Editing a minibinder against a putative cyclase/dehydrase

Our target was a putative Streptomyces cyclase/dehydrase from Bacillota, possibly just one domain of it.

Target sequence: MCREERSRKKKKEGAVLMPCVEESLWIRGTVGDVYALASRMEDYPLFMRDVRAVRIVERGDGFTLTDWETDVDGRSFRWRERDEFYPDEGRIVYRQVSGDVKRFEGEWRFQATEGGCHVTLTVDFDLGIPMLGPLLHPLLMKKVRENSRSMLLAIKEKIEG

Starting binder, 63 residues: NIERAIKQQKRLPALIAKVKKEMKTMPEPELRKITKKDLEEIYPDVSEAVILFLLDLIFEALN

In silico complex, binder last:
């Protein structure tokens, strides 16, 4: 489920739709190993087909600033991202600092389960366009879900061999 | 032309519905004439990446 109840706020008519996607996947690996791989985002271009580049701009205590270039549905998107790492909580919190969309943020959660690790990726985004109609909105959500799931599947494949 | 721009932004779902409604009476080449420039006029503050992605989304939905 999306991080908070923003999309479930009591505001009815006229409320701004705040699109949010949540994808999850079970991975046969320890939380430590899965978290470590997910945290090395500069390595994503080596094993994720749609991630063209991730370059460290700055590395500090518990965070990175990175510059990304990725393909979403065949179109190149570029942004600068801040990632905050909470390994003891099994969390990575991220947000776009600047880039091609108006707002892009969310989190990774890593939870120990029987024989593996359950990974949840939440993507909260605003393209900077008004609410799309009932035909385009589901299609947009599908594209974002597919992009997010592709990243999770790549991590799963890398861990599991 | 600020009012025109605002009116166009408010009408994107209506524009899509109109295009889809007229698909049965309009030649497909005319429907494919929705351009990057058209969307940039509707959404002047939106990045090129989002404009191109939206254009692809519109054409996919029309198929």
């Amino acid at each position: 489920m999306c991080r908070e109840e923003r999309s479930r706020k009591k505001k009815k008519e006229g409320a701004v739709l705040m699109p949010c996607v949540e994808e999850s996947l079970w991975i046969r690996g320890t939380v430590g190993d899965v978290y470590a791989l997910a945290s090395r985002m500069e390595d994503y271009p080596l094993f994720m087909r749609d991630v063209r580049a991730v370059r460290i701009v700055e590395r500090g205590d518990g965070f990175t600033l990175t510059d990304w270039e990725t393909d979403v549905d065949g179109r190149s998107f570029r942004w600068r991202e801040r990632d905050e790492f909470y390994p003891d909580e099994g969390r990575i919190v991220y947000r776009q600092v600047s880039g091609d969309v108006k707002r892009f943020e969310g989190e990774w959660r890593f939870q120990a389960t029987e024989g593996g690790c359950h990974v949840t990726l939440t993507v909260d985004f605003d393209l900077g366009i008004p609410m799309l109609g009932p035909l385009l909105h589901p299609l947009l959500m599908k594209k974002v879900r597919e992009n997010s799931r592709s990243m999770l599947l790549a991590i799963k494949e890398k861990i599991e061999g | 032309n600020i009012e025109r721009a605002i009116k166009q932004q408010k009408r994107l779902p209506a524009l899509i519905a109109k295009v889809k409604k007229e698909m049965k009476t309009m030649p497909e080449p005319e429907l494919r004439k929705i351009t990057k420039k058209d969307l940039e006029e509707i959404y002047p503050d939106v990045s090129e990446a989002v404009i191109l992605f939206l254009l692809d989304l519109i054409f996919e939905a029309l198929n």

Every structure and outcome you will meet here came from computer prediction, with nothing measured at the bench.

The first step was A17->P, in the binder's first helix, and the modelled interface improved. Neither alanine nor proline kept up any contact with the target, but the binder's M23 now lay against target L132, and its K24 against target M131. Proline tends to bend a helix, so it may have repositioned those residues. A17->P was carried forward.

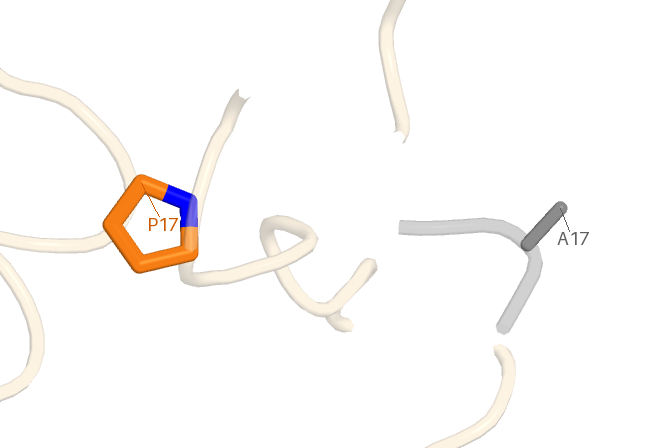
A17->P, with the old binder laid onto the new pose and no target residue near enough to draw; close-ups show the old side chain in gray, the new in orange and target residues in blue. Each close-up shows one of several predicted models, with close polar atoms joined by dashes; only those that persist from model to model count as bonds in the text.

The second step combined L57->M, I58->N and A61->Y in the binder's third helix, and came out far behind in the prediction. These positions had faced a row of target leucines: L57 against L139 and L140, I58 against L136, and A61 against L135. Afterwards the binder could not be placed reliably. A polar asparagine or a bulky tyrosine could plausibly disrupt such a close, greasy fit, but we cannot single out one edit.

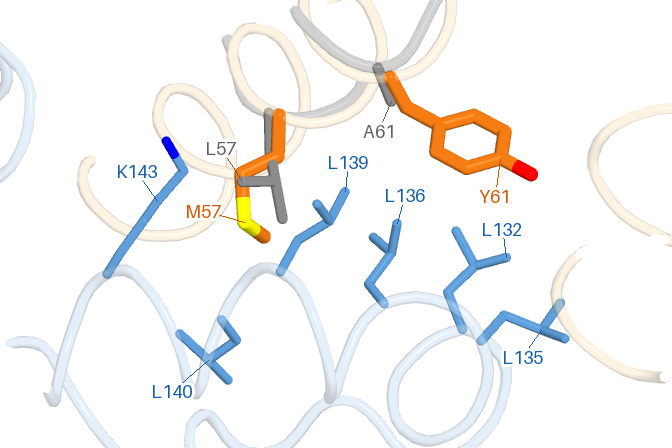
L57->M and A61->Y, with target L132, L135, L136, L139, L140 and K143.

Step three made L57->M alone, and it scored far below the best design so far. Methionine kept the leucine's partners, target L139 and L140, and also reached K143. The binder's F53 traded target D73 for V72, and its M23 let go of target L132. Such modest shifts hardly explain so large a fall.

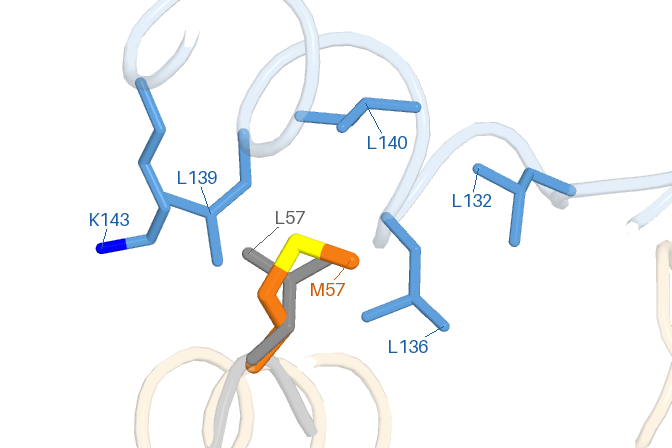
L57->M, with target L132, L136, L139, L140 and K143.

In step four, L57->I, the modelled interface deteriorated. Isoleucine held target L139 and L140 and added L136, while the binder's F53 gained target V72 and its K24 lost target M131. Isoleucine branches close to the backbone and may sit less comfortably in this helix. Touching more of the target was no guarantee of a better result.

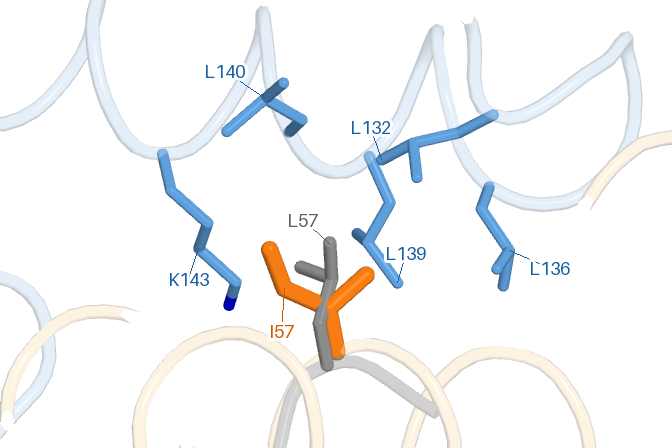
L57->I, with target L132, L136, L139, L140 and K143.

Step five, L52->V in the third helix, was inferior by the score. Both side chains rested on R75, in a strand of the target, and the binder's F53 again picked up target V72. Much of an arginine side chain is hydrocarbon, and the shorter valine perhaps covered that stretch less well.

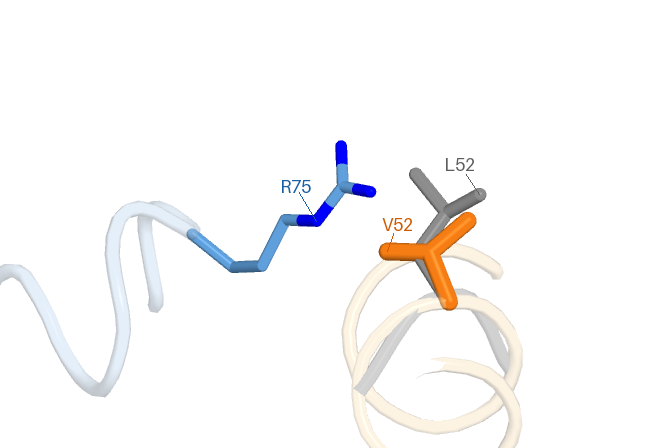
L52->V beside target R75.

Step six brought S47->T, F53->H and L57->A, and the design was predicted to bind far more weakly. In the loop before the third helix, threonine preserved serine's hydrogen bond to the backbone of target D100. But where F53 had spanned target D73, F77, L127, L140 and K143, histidine met only F77, and A57 merely grazed the leucines. The binder shifted, its M23, K24 and V46 losing their contacts. Stripping hydrophobic bulk from the middle of the interface seems the likeliest cause.

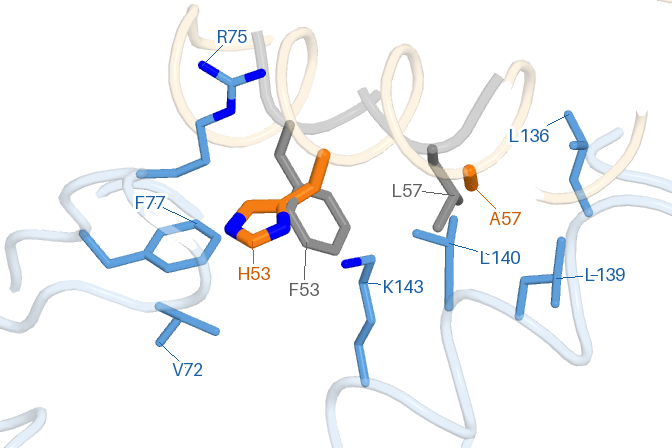
F53->H and L57->A, with target V72, R75, F77, L136, L139, L140 and K143.

With I58->V and L62->R, near the end of the third helix, step seven fell far behind in the prediction. I58 had leaned on target L136, and L62 had just brushed L135; now no dependable pose emerged. Shortening one side chain and putting a charge near the leucines could each have hurt. Notice that both designs that had altered I58 lost their pose, though each carried other edits too.

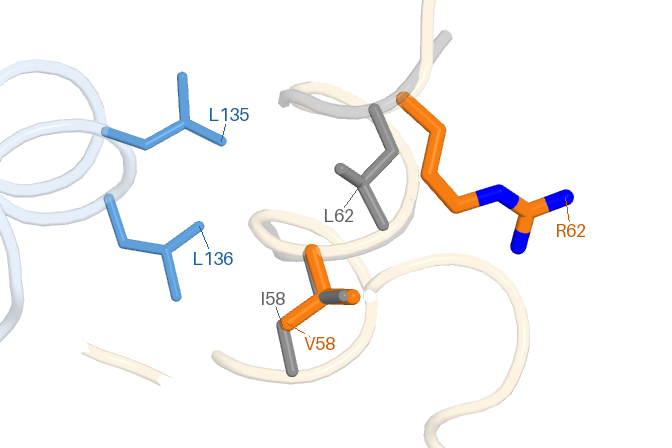
I58->V and L62->R, with target L135 and L136.

Step eight paired K7->R in the first helix with I34->E in the second, and it was superior by the score. Neither position held a lasting contact before or after, yet the interface rearranged. The binder's L12 and I16 settled onto target L132 and L136, while its M23, K24 and Y43 left target L132, M131 and P130, respectively. Binder R32 also drew near target R75, a like charge. The new hydrophobic packing may have outweighed these costs. Both edits were kept, their separate shares unknown.

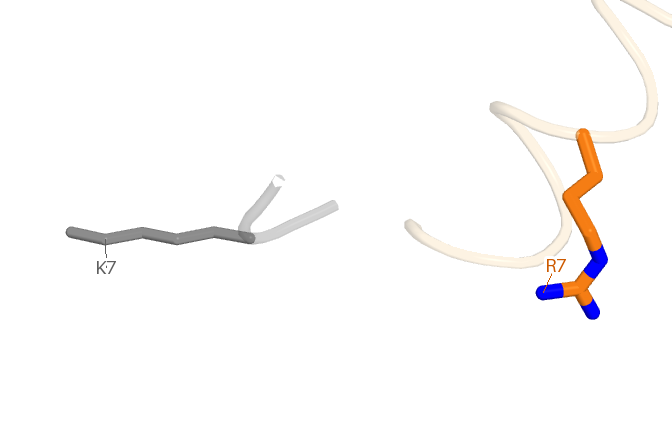
K7->R, with the old binder laid onto the new pose and no target residue close enough to draw.

Step nine, Q9->G with R32->M, left the prediction essentially unchanged. In the first helix, glycine skimmed target M131 as glutamine had. In the second, methionine removed the like-charge pairing with target R75 and found no partner, while the binder's V46 gained target I129. That repulsion may have cost little, unless the glycine masked a benefit. Neither edit was retained.

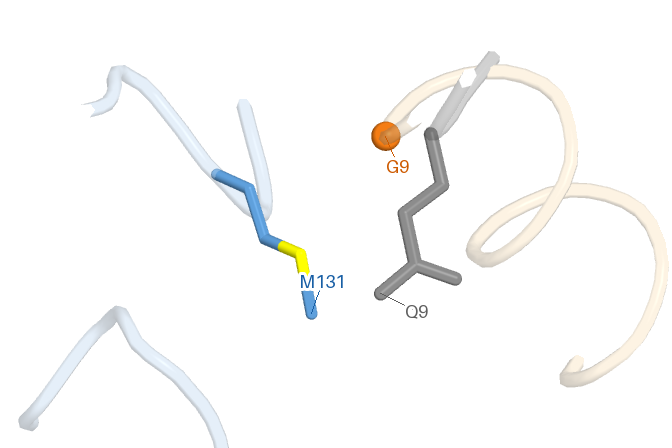
Q9->G near target M131.

L12->F, in step ten, scored about level with the best design so far. Leucine had touched target L132; the larger ring reached L136 as well, but the binder's I16 lost that same residue. Binder V46 again met target I129. It looked like one hydrophobic side chain taking over its neighbour's job, and leucine stayed.

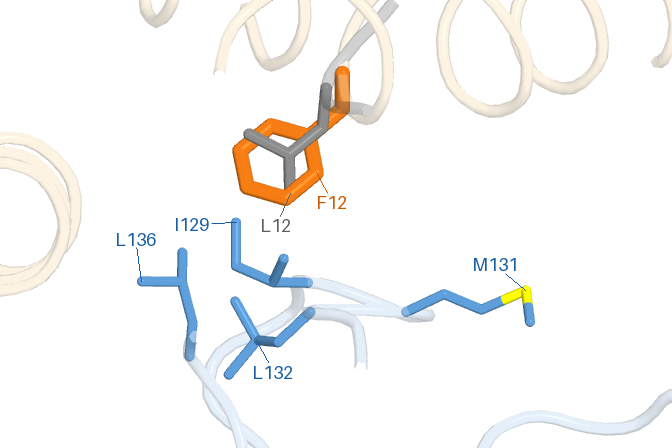
L12->F, with target I129, M131, L132 and L136.

Step eleven made L52->F, L54->G and L57->Y, all in the third helix, and the modelled interface deteriorated sharply. F52 still lay on target R75. Glycine gave up L54's hold on target I129, and tyrosine kept target L139 and K143 but lost L140. The binder's F53 and I16 shed contacts too, despite gains by its L12 and V46. Glycine probably left a gap and loosened the helix, and tyrosine may have fitted poorly among the leucines.

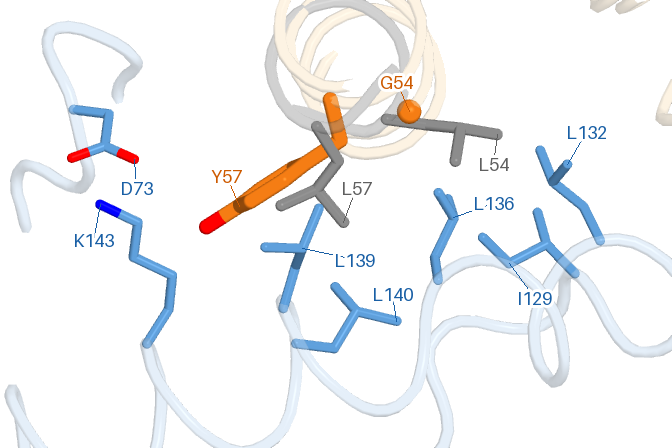
L57->Y and L54->G, with target D73, I129, L132, L136, L139, L140 and K143.

Step twelve returned to L57->M, and this time the score hardly moved, so it was not adopted. Methionine matched leucine's contacts with target L139, L140 and K143, while the binder's F53 lost target D73 and L127. Recall that this edit had been very costly before K7->R and I34->E arrived. Its effect evidently depended on the rest of the binder.

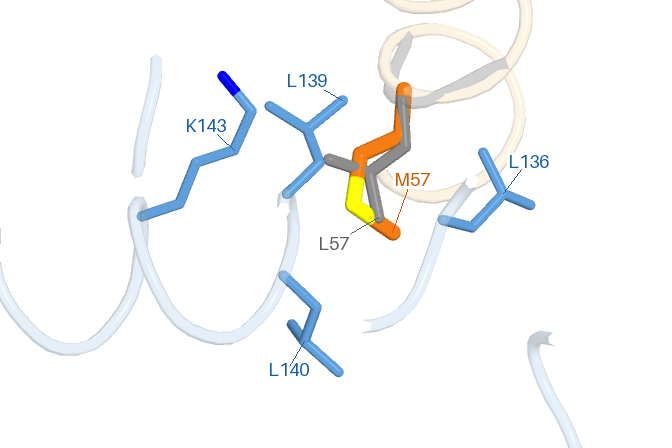
L57->M, with target L136, L139, L140 and K143.

Step thirteen joined L54->A to L57->M and came out behind in the prediction. Alanine only brushed target I129, where leucine had rested firmly. M57 extended to target L136, and the binder's L12, I16 and Y43 found new contacts along the target's loop, though I16 lost L136. Since L57->M alone had just been neutral, the loss points to L54->A, suggesting that position 54 needed a sizeable hydrophobic side chain.

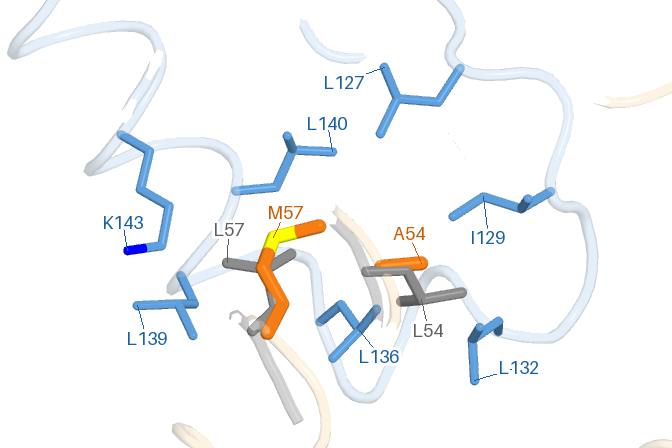
L57->M and L54->A, with target L127, I129, L132, L136, L139, L140 and K143.

For step fourteen, Y43->H and L52->F, the prediction was a draw, and neither was carried on. Histidine, in the binder's loop, stayed on target I129 as tyrosine had, and phenylalanine stayed on target R75. The binder's Q9 and P13 gained target P130 and M131, while its V50 lost target V101 and L127, and its F53 lost D73. Together, the two rings appeared to be adequate substitutes.

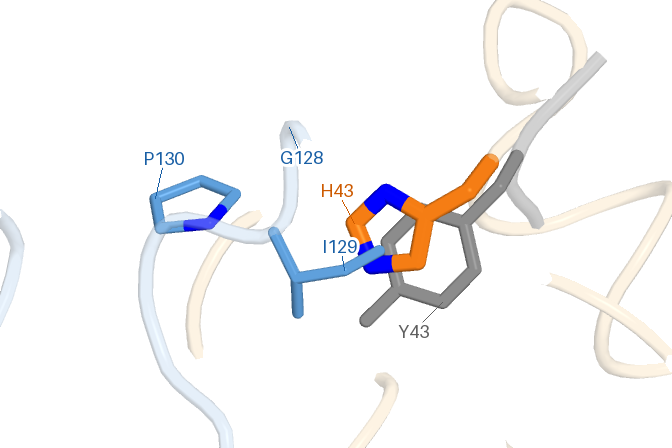
Y43->H, with target G128, I129 and P130.

Step fifteen, with Y43->Q, V50->I and D56->Q, was predicted to bind more weakly. Q43 still touched target I129. In the third helix, the larger I50 kept target L127 but exchanged V101 for F77, and the neutral Q56 gave up aspartate's salt bridge to target R75. The broken bridge is a tempting explanation, but the altered fit at 50 or the missing ring at 43 could equally have mattered.

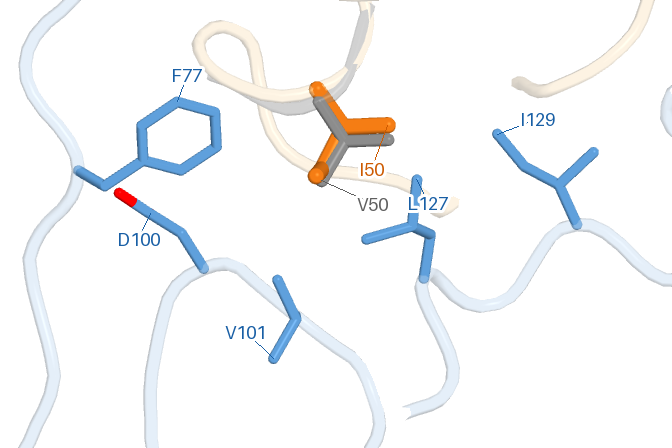
V50->I, with target F77, D100, V101, L127 and I129.

Step sixteen placed A49->K and E60->H in the third helix, and scored below the best design so far. Lysine kept alanine's contacts with target F77 and D100 and added a hydrogen bond to the backbone of S76. Histidine remained on target L139 and escaped glutamate's repulsion from D73, but forfeited the salt bridge to K143. Perhaps that bridge was worth more than the gains, or lysine crowded a spot suited to alanine.

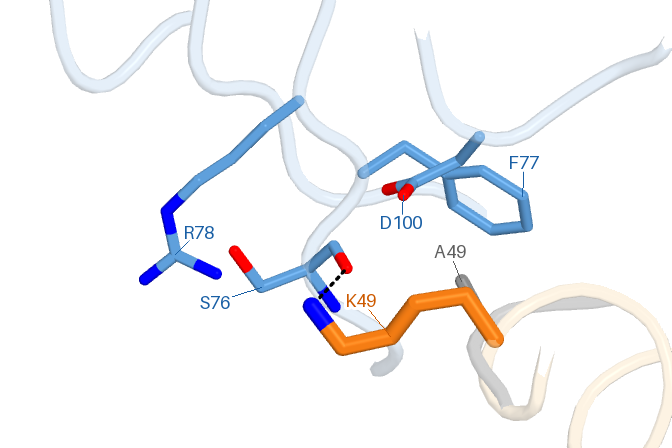
A49->K, with target S76, F77, R78 and D100.

Step seventeen combined P13->D, K36->Y and L57->M, and came out ahead in the prediction. Positions 13 and 36, in the first and second helices, had no persistent target contact either way, and methionine again met target L139, L140 and K143. The binder's A5 gained target P130, and its F53 lost L127. Given methionine's neutral showing in step twelve, the other edits may have helped by adjusting the binder's shape, though the contacts say little about how. All three were carried forward.

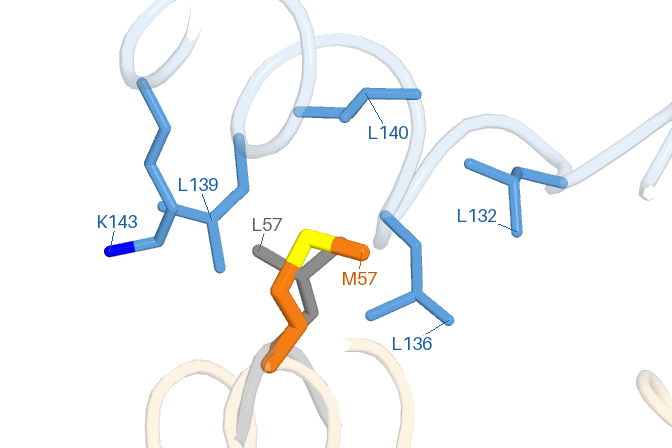
L57->M, with target L132, L136, L139, L140 and K143.

Step eighteen, I2->V at the start of the first helix, made no real difference to the score. Isoleucine had only glanced off target V16, and the shorter valine made no regular contact. There was apparently little to lose here, and isoleucine remained.

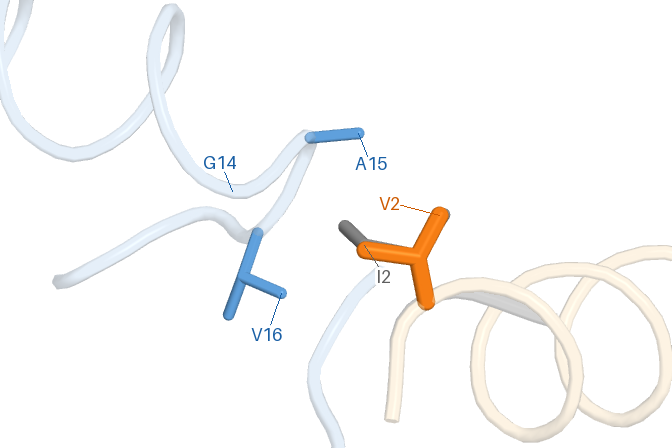
I2->V, with target G14, A15 and V16.

In step nineteen, I2->M with D56->S, the modelled interface was about as good as before, and neither edit was kept. M2 lost the faint touch on target V16. Serine replaced the salt bridge to target R75 with a hydrogen bond to D73. So the bridge seemed dispensable, at least with another polar link in its place, which cautions us against blaming step fifteen on its loss alone.

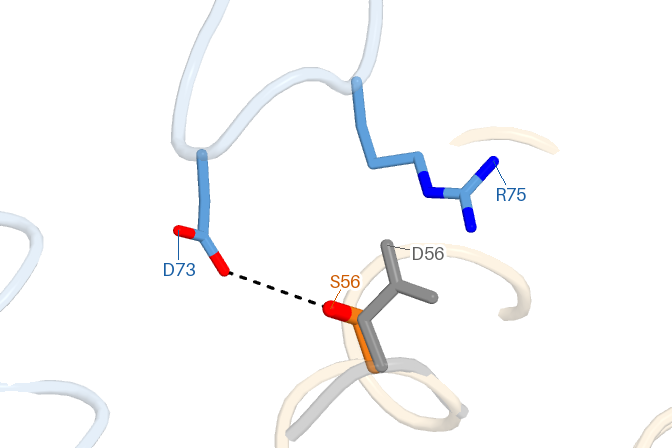
D56->S, with target D73 and R75.

The best design overall was therefore the one from step seventeen, carrying K7->R, P13->D, A17->P, I34->E, K36->Y and L57->M. It scored far above the starting binder, with a confidently predicted interface.

Final sequence: NIERAIRQQKRLDALIPKVKKEMKTMPEPELRKETYKDLEEIYPDVSEAVILFLLDMIFEALN

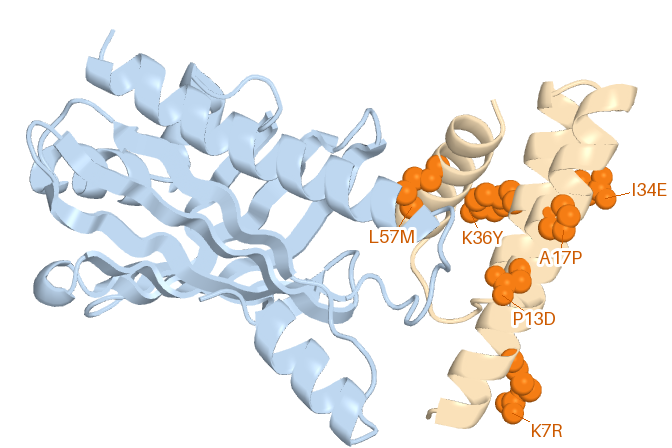
The whole final complex, with the target pale blue, the binder pale orange and the side chains that differ from the start as orange spheres.

So what did this target want? The predictions favored a hydrophobic face on the binder's third helix. F53 sat centrally, in the end against target V72, R75, F77, L140 and K143. L54 covered target I129, I58 met L136, and the small A61 lay on L135. Position 57, facing target L139, L140 and K143, favored leucine or, depending on the background, methionine. Binder V50 reached target V101, L127 and I129, while L12 and I16 added cover for target L132, L135 and L136.

Around that core, the predictions favored leucine over valine at binder position 52, against target R75, with phenylalanine apparently tolerated. The best design kept a small A49, the hydrogen bond from S47 to the backbone of target D100, and salt bridges from D56 and E60 to target R75 and K143, although serine could stand in at 56.

The things to avoid were shrinking L54, putting isoleucine at 57, and combinations that made F53, L57 or I58 smaller or more polar. And every improving step included an edit with no steady target contact of its own, so the predictions favored preserving the hydrophobic core while varying the residues that may position it.